Side-chain replacements in a minibinder against a deaminase domain protein

The target was a CMP/dCMP-type deaminase domain-containing protein, or possibly one domain of it. Its site lay near the N-terminus, where a proline-rich stretch leads into a helix with many small side chains.

Target sequence: MSAADVSPVPVPPSMSTGDAELLTAAQALLARVWQPDRHEVATALRTADGRVHTGIHVEGSCRRSSICAEGVAMGTARGALPAEAPLSIVSVVSVQIKPAGRFRIIAPCGVCRELISDYCPDATVWVTTVDGDEPVPLRALDLLPEKSRRRW

Starting binder, 94 residues: GLAEMEAEIRAQEAEVEKIKKYLDEAEKAAEGLEPGDRNEAKFLVLETRNYIADFEEAARKFRRGENEKAMFKRATVLFETIVIAARMISNVLN

Computed backbone of the complex, before any changes:
């Protein structure tokens, strides 16, 4: 199945233009480089300076060696910022292609929930909830109830 | 007011009609790209057409008096997103 034939996520009514841009960028990246079992998730995020950064999931044969798309995008963003600037993320959208041939906004895995909330507890993270079909914006820290945030 | 919103939607619709013609050309041009870029461009064309359909529905609801302020806001977000997506297509084709 070609990623070009996959149905895009309709823009949620609550999504701003800025967040819709992230959704578009993440899906476009995945459409370009998708490979089953290797590169199945793309992330787009915006840093406080307004720039958009993307990342692609990298699957390893050892599950612990796999790299989350969110982590790739955060590392790319970190590298684009001046050394003294904090890694400050405003909003994050991650997408996957589902077997039914459509894109879906997905929640970050537990590792990425920890990572995002460590740096940017107030970042908007778009998720499609377990019981819902409609994507919703949540605060990164709210994805980990009762987490004690690391302070840097 | 409502008259100003209607005028803005009409301006947005005029620009969307130009973008529709561009999408037809872009879809043809995408066939000449390397596979990854072709997939990206074709996806963006599809997505932009879907955004246009949603924009046109929001405009129809606005004119029918269905939640006018919300439909104007939705149409505007969709229009801005259409413009952004069209620029992304141009970047891929370039």

The binder met this site with its second and third helices. All structures and binding effects described here, however plausible, were computed rather than measured. Each round altered the best design so far, called the parent.

Round 1 made the replacement M88G in the binder's third helix, removing a methionine that rested against target T24. Predicted binding improved, and the variant became the parent. Glycine made no lasting contact, but binder R74 gained a hydrogen bond to the backbone of target V11, and binder L78 packed against that valine. Losing the side chain may have let the helix settle differently.

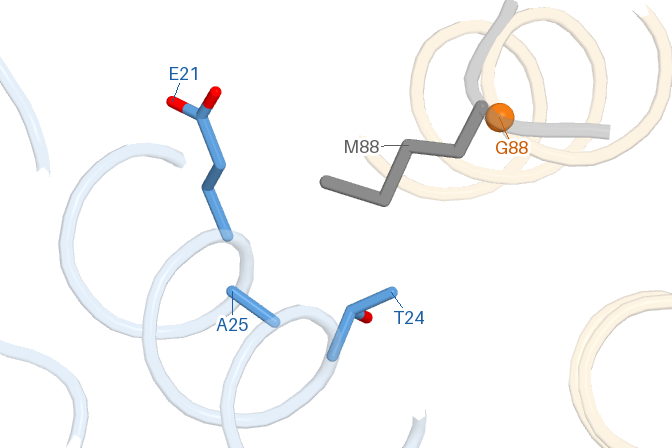
M88G near target E21, T24 and A25, with the old side chain in gray, the new in orange and target residues in blue. Here and below, any dashes link polar atoms that lie close in one sampled model; the text follows the consensus of the predictions, so the two can differ.

Round 2 tried L44Q in the second helix, where leucine touched target A28. Modelled affinity fell far below the parent's. No reliable bound arrangement emerged, perhaps because a polar amide is costly to bury against an alanine methyl group.

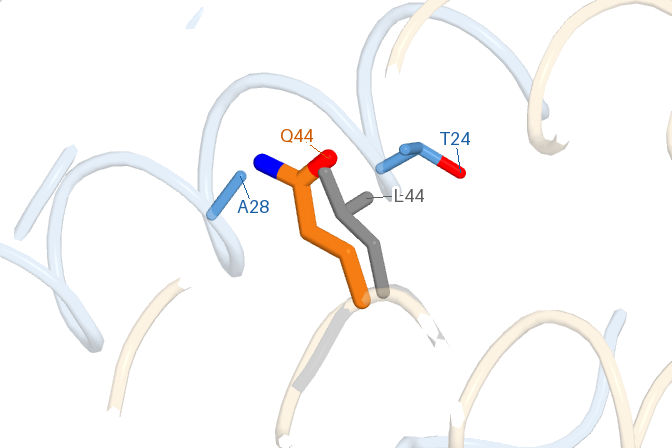
L44Q laid onto the parent's pose, with target T24 and A28.

Round 3 introduced E40F, replacing a glutamate that contacted target A28 and formed a salt bridge with target R32. This was predicted to worsen binding greatly, and the binder could not be placed with confidence. The rigid ring may have been too bulky here, with the lost charge a possible further cost.

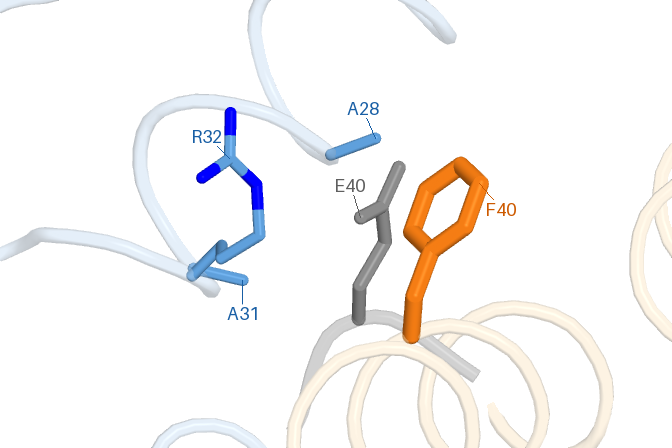
E40F beside target A28, A31 and R32.

Round 4 examined F43Y, at a phenylalanine nestled among target P8, Q27, A28, A31 and F103. The computed result was a large loss relative to the parent, with no convincing complex. Tyrosine adds only a hydroxyl, so this mostly nonpolar pocket probably lacked either room or a partner for it.

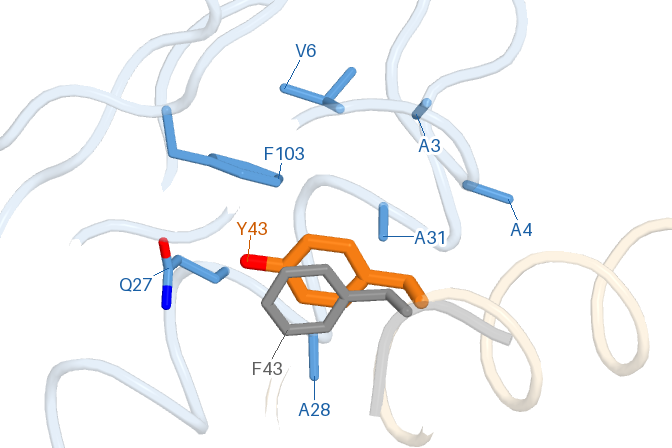
F43Y laid onto the parent's pose, with target residues including Q27, A28, A31 and F103.

Round 5 made R74Y, at the arginine bonded to the backbone of target V11. It produced a large predicted gain and was carried forward. Tyrosine kept a hydrogen bond to that backbone while packing against target V11 and P13. Binder L46 also reached target D5, and binder Y51 bonded to the backbone of target V9. Aromatic rings sit well against proline, which likely helped tyrosine suit this loop.

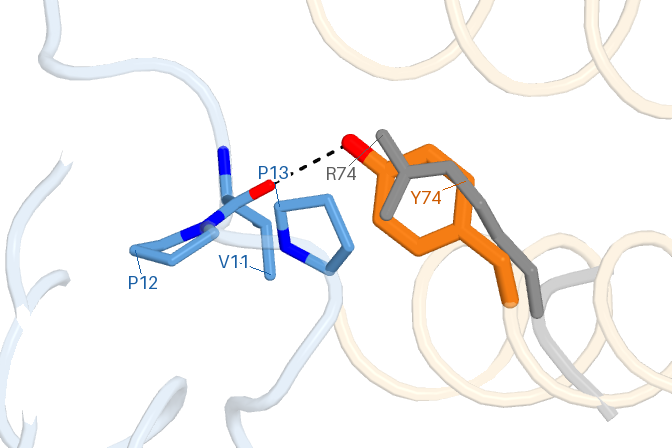
R74Y beside target V11, P12 and P13.

Round 6 combined E47L+G88M. The glutamate had touched target P8 and T24 and hydrogen-bonded to T24 and Q27, while the glycine had no steady partner. The pair was expected to leave the binder better able to bind, and became the parent. L47 kept the packing without the hydrogen bonds, the restored M88 met target T24 again, and binder F43 added target A4. Since removing methionine had helped earlier, relief from a partly buried charge at 47 is a plausible explanation, though neither replacement was tested alone on this parent.

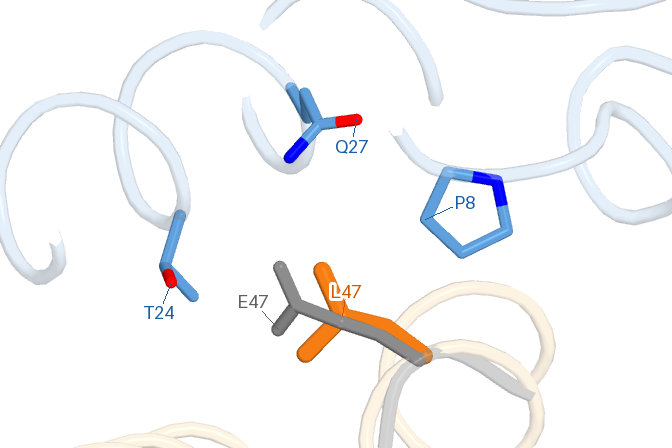
E47L beside target P8, T24 and Q27.

Round 7 brought N50S, shortening an asparagine that lay against target P8. Predicted binding held steady, and the parent stayed. Serine only grazed the proline, suggesting that this contact contributed little.

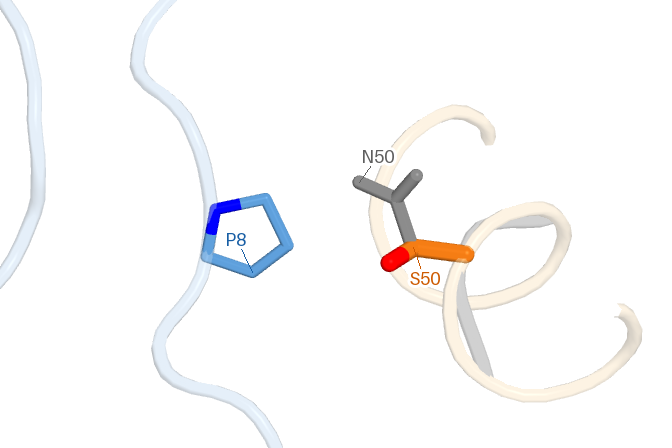
N50S beside target P8.

Round 8 paired E40L+M88W, replacing the glutamate at target A28 and R32 and the methionine at target T24. Computed affinity stood below the parent's. Leucine kept both neighbours without the salt bridge, and tryptophan spread over target E21, T24 and A25. Binder Y51 and V77 gained contacts, while N39, L44 and L46 lost some. The large ring may have shifted the binder, but its effect cannot be separated from that of the lost charge.

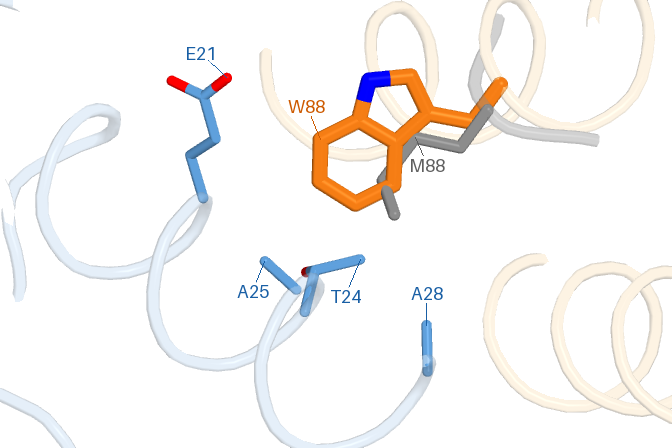
M88W beside target E21, T24, A25 and A28.

Round 9 tried L47N, at the leucine touching target P8 and T24. Modelled binding was about unchanged, so leucine remained. Asparagine contacted only P8, and binder Y51 moved its hydrogen bond from target V9 to T24. Position 47 apparently did not require a hydrophobic residue.

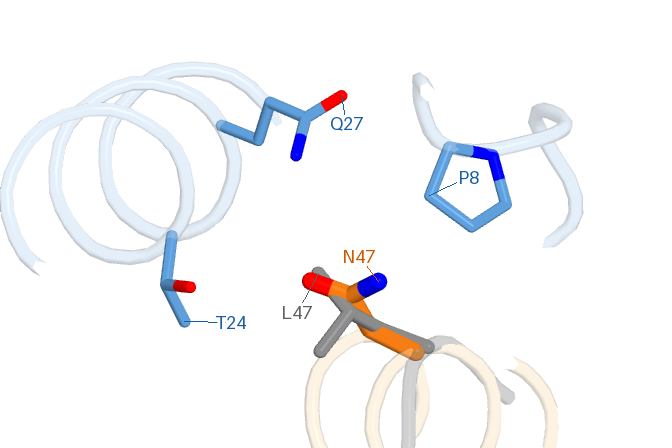
L47N beside target P8, T24 and Q27.

Round 10 examined E40A+N50V, changing the glutamate at target A28 and R32 and the asparagine at target P8. The prediction was parity with the parent, which was retained. Alanine still touched R32, and valine touched P8. The salt bridge thus looked dispensable, unless valine compensated for it, which points toward bulk as the trouble with E40F.

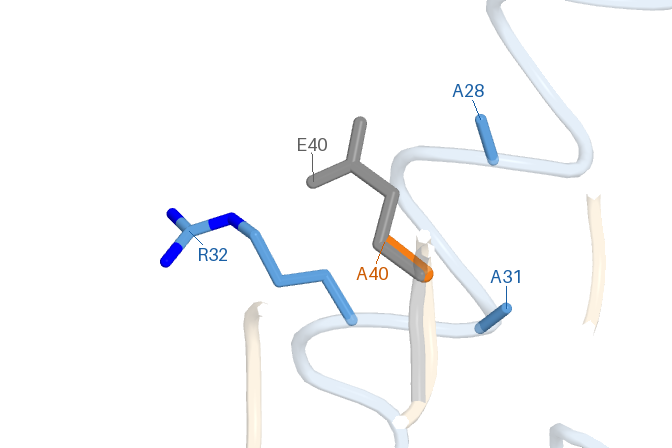
E40A beside target A28, A31 and R32.

Round 11 introduced L44M at the leucine facing target A28. It produced no net change in predicted binding and was not kept. Methionine covered target T24 as well as A28, while binder L46 lost target D5 and binder Y51 changed partners. Unlike glutamine, methionine presumably preserved the greasy character this spot favored.

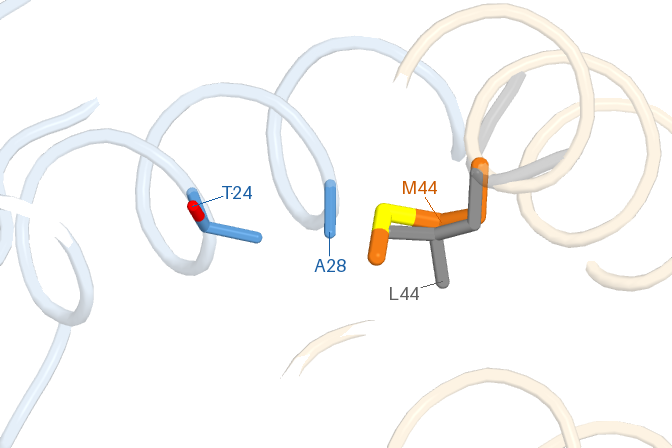
L44M beside target T24 and A28.

Round 12 replaced the same leucine on target A28, making L44P. The variant was expected to bind less well than the parent. Proline made no stable contact, and binder N39 lost target S2 and A4, although binder K42 gained a salt bridge to target D5. Lacking a backbone amide hydrogen, proline may have distorted the helix as well as giving up the packing.

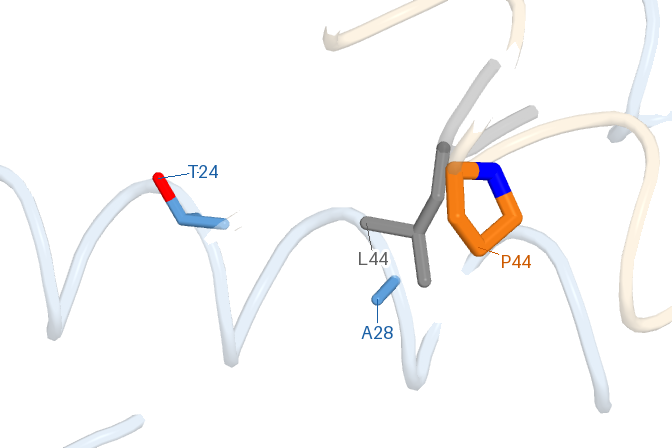
L44P beside target T24 and A28.

Round 13 made K42L, at a lysine that only brushed target A4. Computed binding held steady, and lysine stayed. Leucine scarcely reached A4 either, and binder F43 lost its contact there. Position 42 probably lay too near the rim for added hydrophobicity to matter.

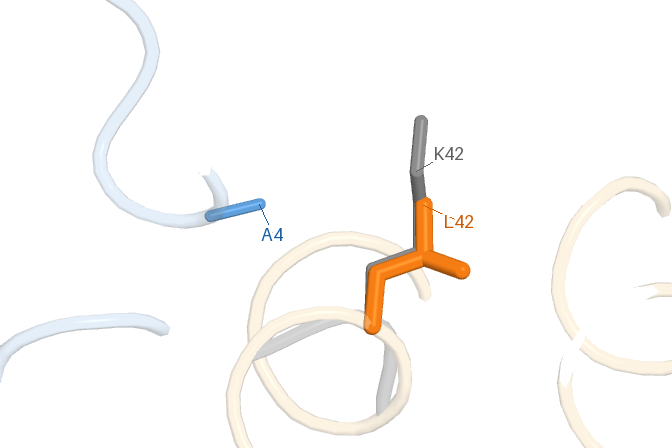
K42L beside target A4.

Round 14 combined N39L+Y74I. The asparagine had hydrogen-bonded to target S2 and touched A4, while the tyrosine held target V11 and P13. Predicted affinity dropped below the parent's. Leucine made only glancing contacts, isoleucine kept just P13, and binder Y51 lost its hold on target V9 and P10. Neither new side chain can hydrogen-bond, a likely cost, although the blame cannot be assigned to either alone.

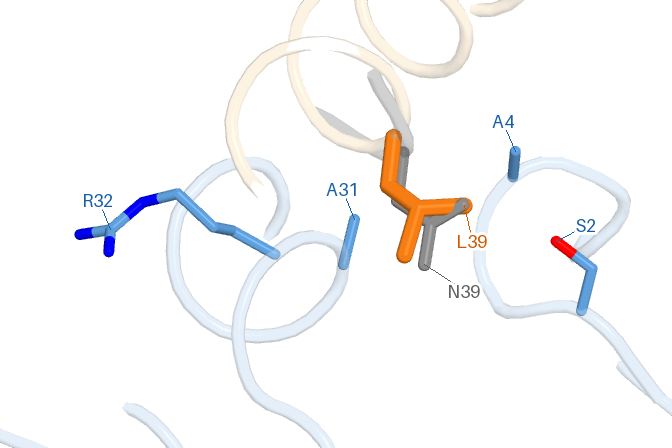
N39L beside target S2, A4, A31 and R32.

Round 15 tried K42R, again at the lysine skimming target A4. Modelled binding was essentially unaffected, and the parent stood. Arginine packed against A4 and formed a salt bridge with target D5. Such an exposed ion pair may barely repay the cost of displacing water and ordering a long side chain.

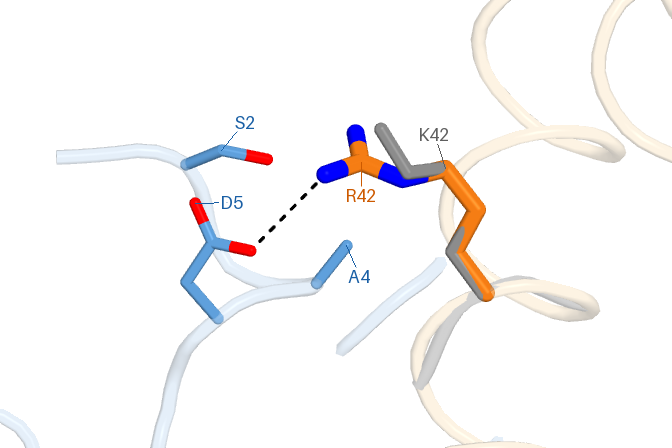
K42R beside target S2, A4 and D5.

Round 16 examined L47A, trimming the leucine on target P8 and T24. The computed result was about level with the parent, which was kept. Alanine retained only P8, and binder Y51 again switched its hydrogen bond to target T24. With leucine, asparagine and alanine faring alike, the absence of glutamate may have mattered more than size.

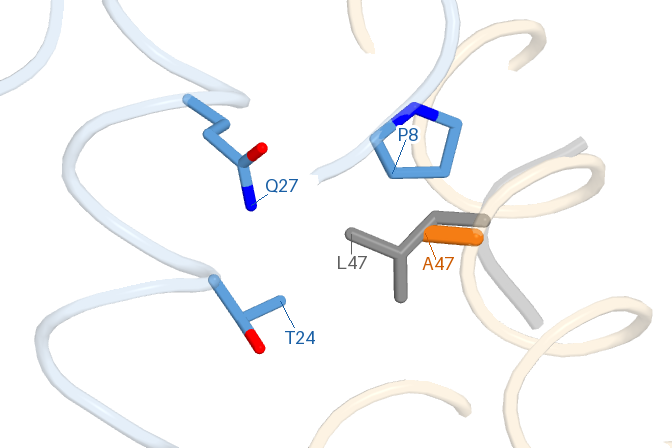
L47A beside target P8, T24 and Q27.

The best design was the one from round 6. It differed from the start by E47L+R74Y, since position 88 had returned to methionine. It was predicted to bind far better than the starting binder, with a confidently modelled interface.

Final binder: GLAEMEAEIRAQEAEVEKIKKYLDEAEKAAEGLEPGDRNEAKFLVLLTRNYIADFEEAARKFRRGENEKAMFKYATVLFETIVIAARMISNVLN

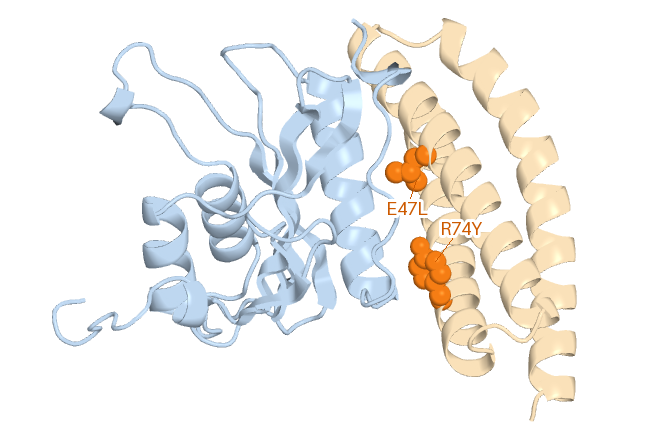
The final complex, with the target pale blue, the binder pale orange and the side chains of E47L+R74Y as orange spheres.

Against this target, the predictions favor a nonpolar core on the binder's second helix: phenylalanine at 43 in the pocket between target P8, A31 and F103, and leucine or methionine at 44 over target A28. On the third helix they favor tyrosine at 74, which both packs against the proline-rich loop and hydrogen-bonds to its backbone. An uncharged residue appears preferable at binder position 47, and N39 is worth keeping, though both hints came from paired replacements. Binder positions 42 and 50 look tolerant. The predictions argue against tyrosine at 43, glutamine or proline at 44, phenylalanine at 40 and, less certainly, tryptophan at 88.